# Design review: a minibinder against ribonuclease VapC9

The target was ribonuclease VapC9 from Archaeoglobus fulgidus. Its binding site was a mostly helical surface with a hydrophobic centre and a largely charged rim.

Target sequence: MEADRGRNNKVRCAVVDTNVLMYVYLNKADVVGQLREFGFSRFLITASVKRELEKLEMSLRGKEKVAARFALKLLEHFEVVETESEGDPSLIEAAEKYGCILITNDKELKRKAKQRGIPVGYLKEDKRVFVELLD

Starting binder: QSPPTRAMEEYFRGNFRRFSRDPAAFAREYKRLFRRVRRQGISADELFELLFDVVEIPGVDSRILYRLFFDLLQ

Target V24, Y25, V66, F70 and L74 formed the centre, bordered by K63, R69, K73, E76 and H77 and by a loop carrying K28, A29 and D30. The 74-residue binder met this surface with helices 3 and 4.

All structures and outcomes described here came from computational prediction, and none was measured. Each candidate was built on, and compared with, the best design up to that point, called the baseline.

## 1. E49H/D61H/L65M

E49H/D61H/L65M ranked worse than the baseline. Binder H49 stayed against target V66 and added a hydrogen bond to R69, while position 61 had no steady partner in either form. Binder M65 kept leucine's contact with target F70 but lost K73, and binder Y66 lost its hydrogen bond to target D30. No single substitution could be blamed.

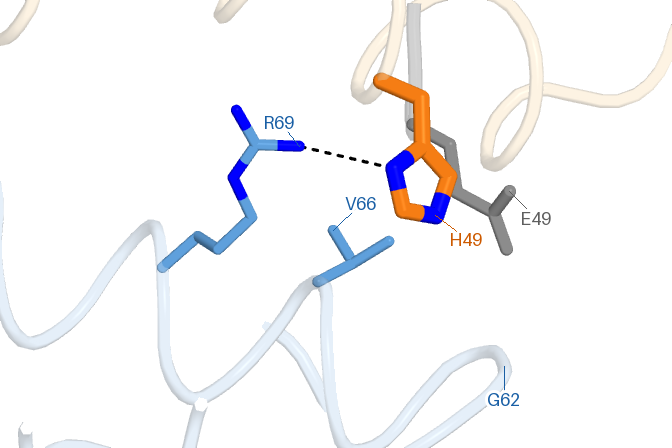
E49H near target G62, V66 and R69, with the old side chain in gray, the new one in orange and target residues in blue. Dashes in these pictures mark polar contacts in a single prediction; the text goes by what most predictions agree on, which may be fewer bonds.

## 2. D45W/D53Y/S62H

D45W/D53Y/S62H was predicted to destabilize the complex severely. In the baseline, binder D45 hydrogen-bonded to target Y25, binder D53 formed a salt bridge with target R69, and binder S62 hydrogen-bonded to target H77. Bulky rings may have disrupted these short polar links, but the candidate could not be placed reliably on the target.

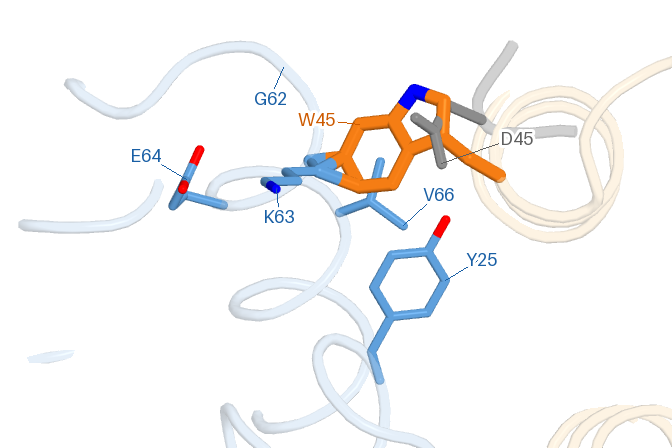
D45W beside target Y25, K63 and V66.

## 3. Y66F/F70Q

Y66F/F70Q was predicted to weaken binding. It removed the binder Y66 hydroxyl, which had bonded to target D30 and the backbone of V31 and V32, and the binder F70 ring, which had rested on target V24, K28, A29 and D30. The new arrangement was too uncertain to show which loss mattered.

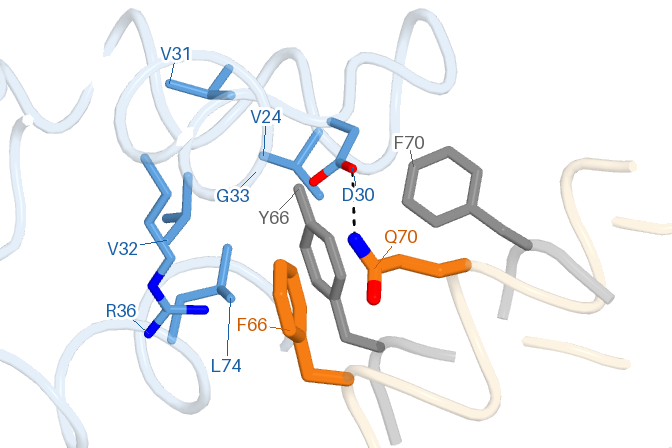
Y66F and F70Q with target V24, D30, V31, V32 and L74.

## 4. F52W/Y66R

The F52W/Y66R candidate was predicted to bind worse. Binder F52 had lain across target V66, R69 and F70, and binder Y66 had covered target F70 and L74. A larger ring and a positive charge may have fitted this hydrophobic patch poorly, although no dependable geometry emerged to check that.

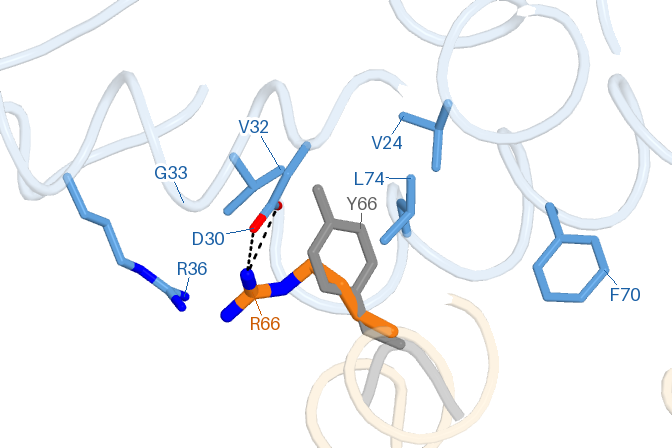
Y66R among target V24, D30, R36, F70 and L74.

## 5. F48V/F52L/E56Y

F48V/F52L/E56Y was predicted to be neutral and was not kept. Binder V48 retained target Y25 and added V66. Binder L52 exchanged target V66 for K73 while holding R69 and F70, and binder Y56 lay against target K73 and E76, where glutamate had only grazed R69. In this combination, aliphatic side chains seemed adequate replacements for both phenylalanines.

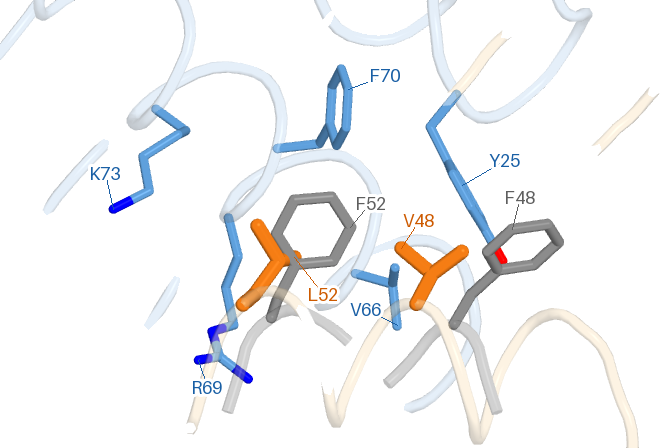
F52L and F48V facing target Y25, V66, R69, F70 and K73.

## 6. E9R/G14A/F48E

E9R/G14A/F48E was predicted to be deleterious. Binder E9 and G14, in helix 1, had no steady target partners, whereas binder F48 had leaned on target Y25. A carboxylate at that hydrophobic contact was the likeliest cause, but it was not tested alone and the binder's placement was unresolved.

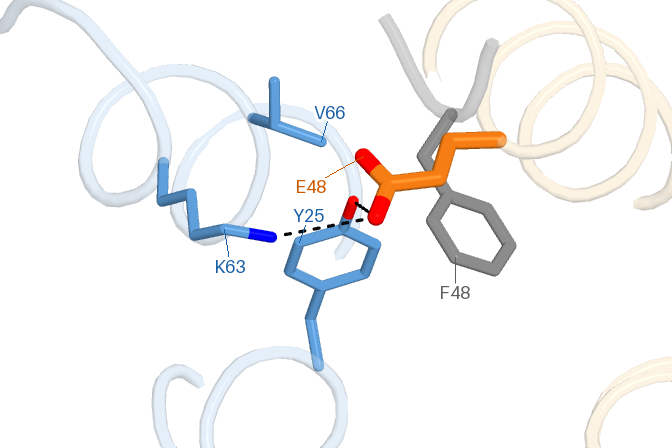
F48E near target Y25, K63 and V66.

## 7. F69Y

F69Y ranked level with the baseline and was not adopted. The binder's ring still met target V24, Y25 and F70, and its new hydroxyl bonded to the backbone of V24 and Y25. The added bonding brought no net gain, perhaps because a hydroxyl must give up water to enter an interface.

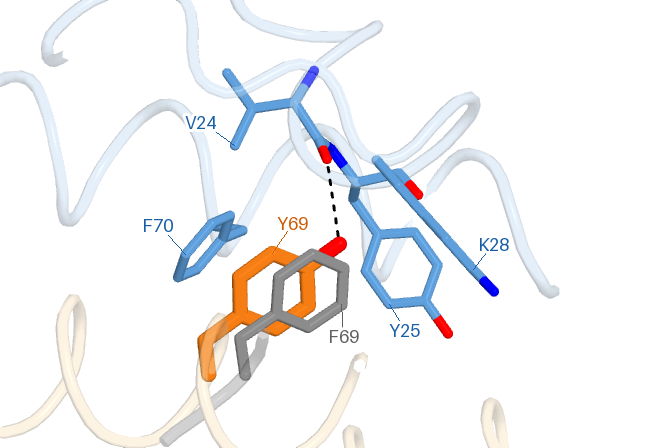
F69Y against target V24, Y25, K28 and F70.

## 8. D45W/S62D/F70N

D45W/S62D/F70N ranked far worse. It replaced the binder side chains that had met target Y25 and K63 (position 45), K73 and H77 (position 62), and V24 and the K28 loop (position 70). No trustworthy binding mode was found. D45W had now appeared in two large losses, which cast suspicion on it without isolating it.

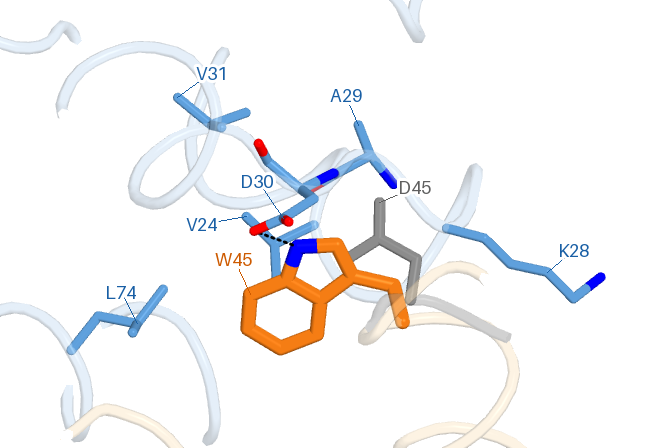
D45W, with the old binder overlaid on the new pose, near target V24, K28, D30 and L74.

## 9. Y66F

On its own, Y66F was predicted to be neutral, so the baseline stood. Binder F66 gave up tyrosine's hydrogen bonds to target D30 and the adjacent backbone, and sat against target F70, K73 and L74. The hydroxyl therefore seemed dispensable, which pointed to F70Q, alone or in combination, as the liability in candidate 3.

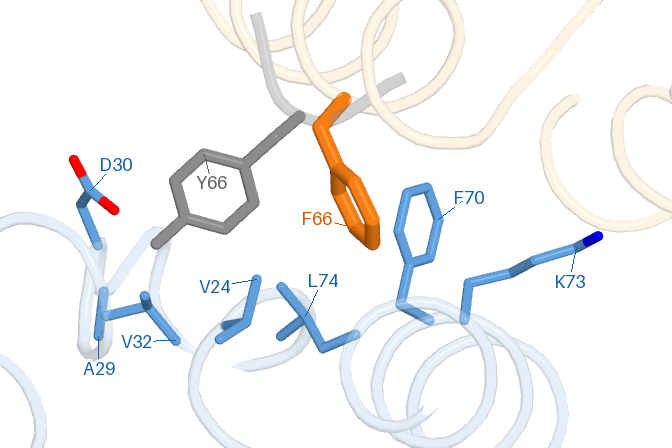
Y66F with target D30, V32, F70, K73 and L74.

## 10. F69I

F69I left predicted binding about the same and was not retained. Binder I69 kept target F70 but no longer reached V24 or Y25. Together with F69Y, this suggested that the position accepted largely hydrophobic side chains of different shapes.

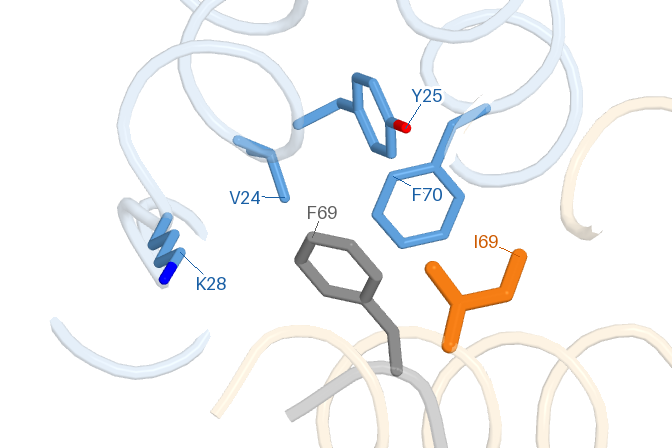
F69I beside target V24, Y25, K28 and F70.

## 11. F52I/L73S

F52I/L73S was predicted to strengthen binding greatly and became the baseline. Binder I52 held target R69 and F70 and traded V66 for K73, while binder S73 touched target K28 as leucine had. Binder E49 gained a salt bridge to target R69.

A compact, branched side chain may have seated helix 3 better, and serine may have suited the charged rim. However, similar contact shifts appeared in neutral candidate 5, so the contacts did not explain the size of the gain, and neither substitution was isolated.

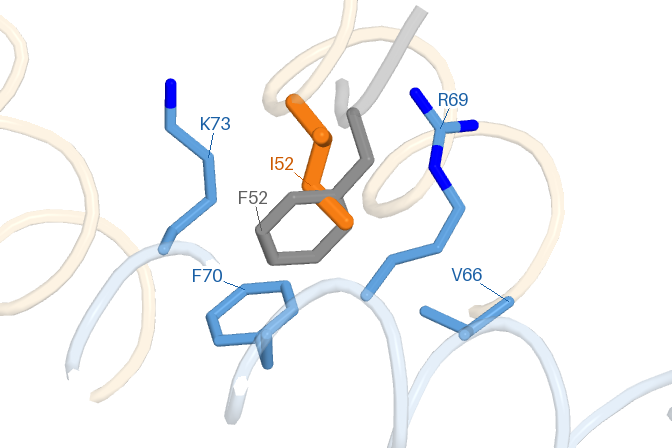
F52I against target V66, R69, F70 and K73.

## 12. F16A/L65I/Y66F

F16A/L65I/Y66F was predicted to stabilize the complex, and all three substitutions were carried forward. Binder I65 preserved leucine's contacts with target F70 and K73. Binder F66 left target D30, kept V24 and L74, and added F70 and K73, while binder F48 also reached target F70. Position 16 remained off the interface.

Fuller coverage of the target's hydrophobic centre was a plausible reason. Since Y66F alone had been neutral, the benefit presumably involved its companions or the changed baseline.

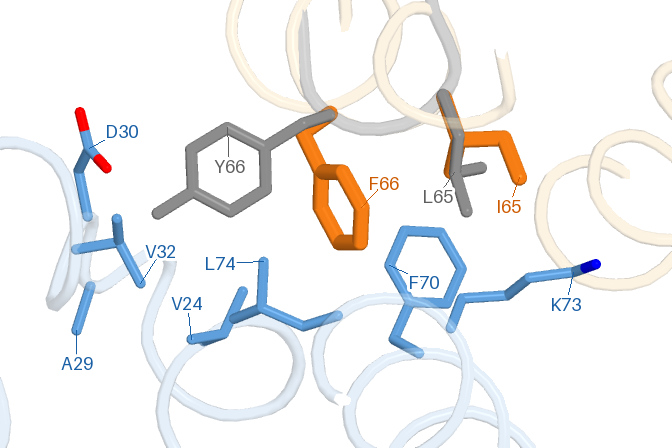
Y66F and L65I with target V24, D30, F70, K73 and L74.

## 13. E9R/F69H/F70Q

With E9R/F69H/F70Q, the design ranked worse. Binder position 9 stayed clear of the target, and binder H69 kept phenylalanine's contacts with target Y25, K28 and F70. Binder Q70 replaced packing along target K28, A29 and D30 with a hydrogen bond to the K28 backbone. Making both neighbouring positions polar may have cost too much hydrophobic burial.

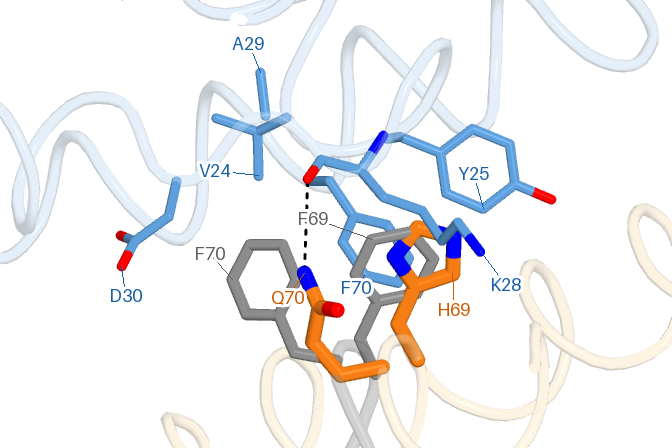
F69H and F70Q near target Y25, K28, A29, D30 and F70.

## 14. E49D/F70R

E49D/F70R was predicted to be neutral, leaving the baseline unchanged. The shorter binder D49 still touched target V66 and paired with R69. Binder R70 made no lasting target contact, so the ring's packing on the target loop was either dispensable here or offset by other changes.

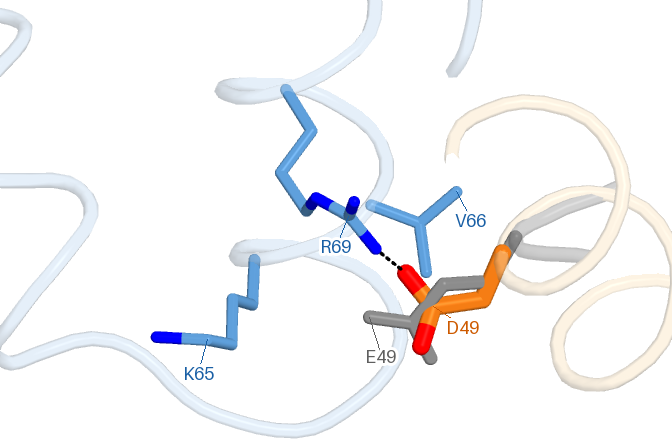
E49D beside target K65, V66 and R69.

## 15. D45S/F48A/I52F

D45S/F48A/I52F was predicted to weaken binding sharply. Binder S45 lost aspartate's hydrogen bond to target Y25 and its salt bridge to K63, and binder A48 also let go of target Y25. Binder F52 had the same partners as isoleucine, but binder E49 and D53 both lost their salt bridges to target R69. Helix 3 appeared to have loosened along its length, with each substitution's share unknown.

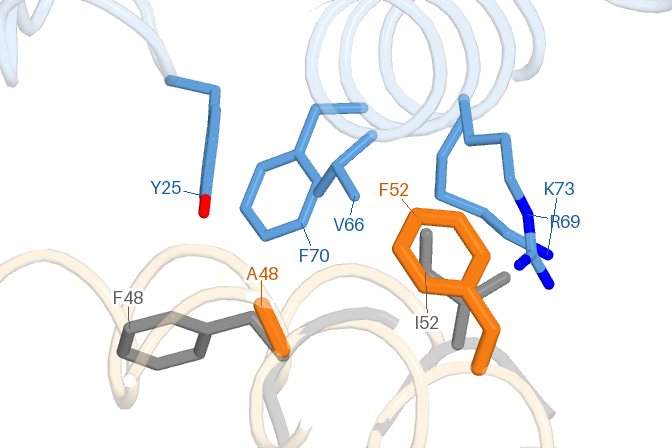
I52F and F48A facing target Y25, V66, R69, F70 and K73.

## 16. D61Q

The single substitution D61Q was predicted to be deleterious. Binder D61, in the loop before helix 4, had only brushed target H77, and glutamine found no steady partner. Binder I52 lost its packing against target K73, and binder E56 lost its salt bridge to the same lysine. The effect may have been indirect, since aspartate often helps organize the start of a helix.

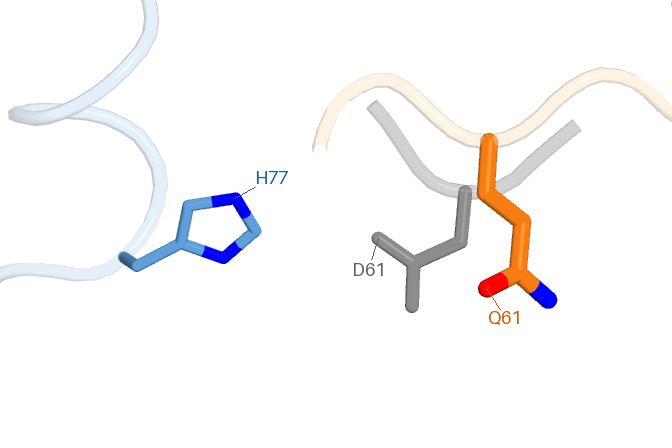
D61Q near target H77.

## 17. P58A

P58A was predicted to be beneficial and was kept. Neither proline nor alanine at this position, at the end of binder helix 3, made steady contact with the target, so contacts did not explain the result. Alanine restores a backbone amide hydrogen and may have let the helix finish more regularly.

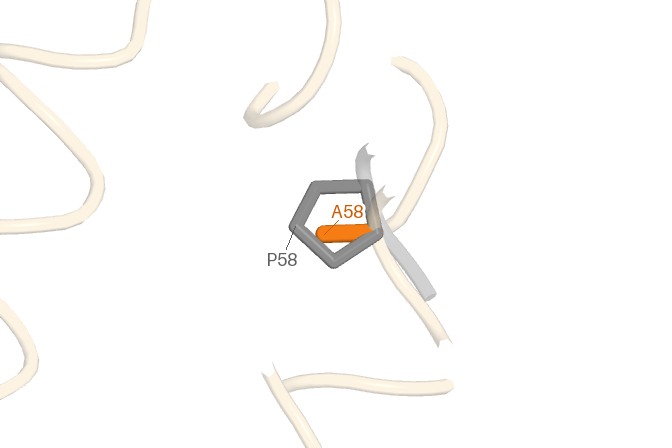
P58A, with no target residue close enough to be drawn.

## The best design and what the target favors

Candidate 17 was the best design overall and ranked far better than the start. It carried F16A/F52I/P58A/L65I/Y66F/L73S, and its interface was predicted with confidence.

Final binder: QSPPTRAMEEYFRGNARRFSRDPAAFAREYKRLFRRVRRQGISADELFELLIDVVEIAGVDSRIIFRLFFDLSQ

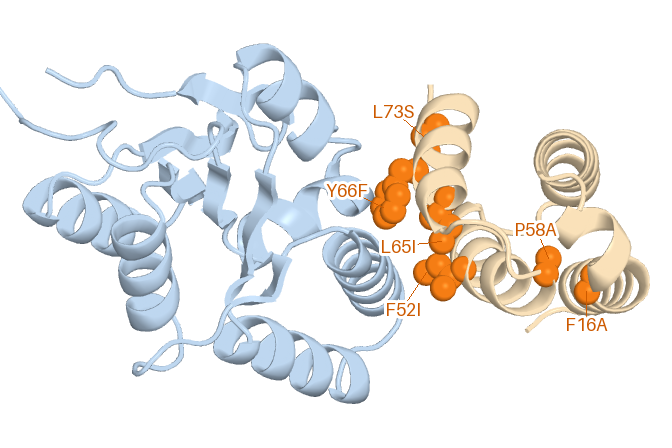
The final complex, with the target in pale blue, the binder in pale orange and side chains that differ from the start as orange spheres.

The predictions favored hydrophobic side chains at binder positions 48, 52, 65, 66 and 69, gathered around target F70 and extending to V24, Y25, K73 and L74. The best combination had isoleucine at 52 and 65 and phenylalanine at the others, although binder V48, I69 and Y69 all appeared in neutral candidates. Hydroxyls at 66 or 69 formed hydrogen bonds without improving predicted binding.

At the rim, the predictions favored acids on helix 3: binder D45 for target Y25 and K63, binder E49 (or aspartate) and D53 for target R69, and binder E56 for target K73. Binder S62 and R63 hydrogen-bonded to target H77, while binder F70 and S73 met the loop at target K28. Near the binder's turn between helices 3 and 4, single substitutions favored alanine over proline at 58 and aspartate over glutamine at 61.

The predictions argued most consistently against replacing binder D45, which accompanied every large loss. They also disfavored candidates with glutamate or alanine at 48, a large ring at 52, a replacement for D53 or S62, arginine at 66, or an amide at 70. Those warnings all came from combined substitutions, so they apply less certainly to any one position.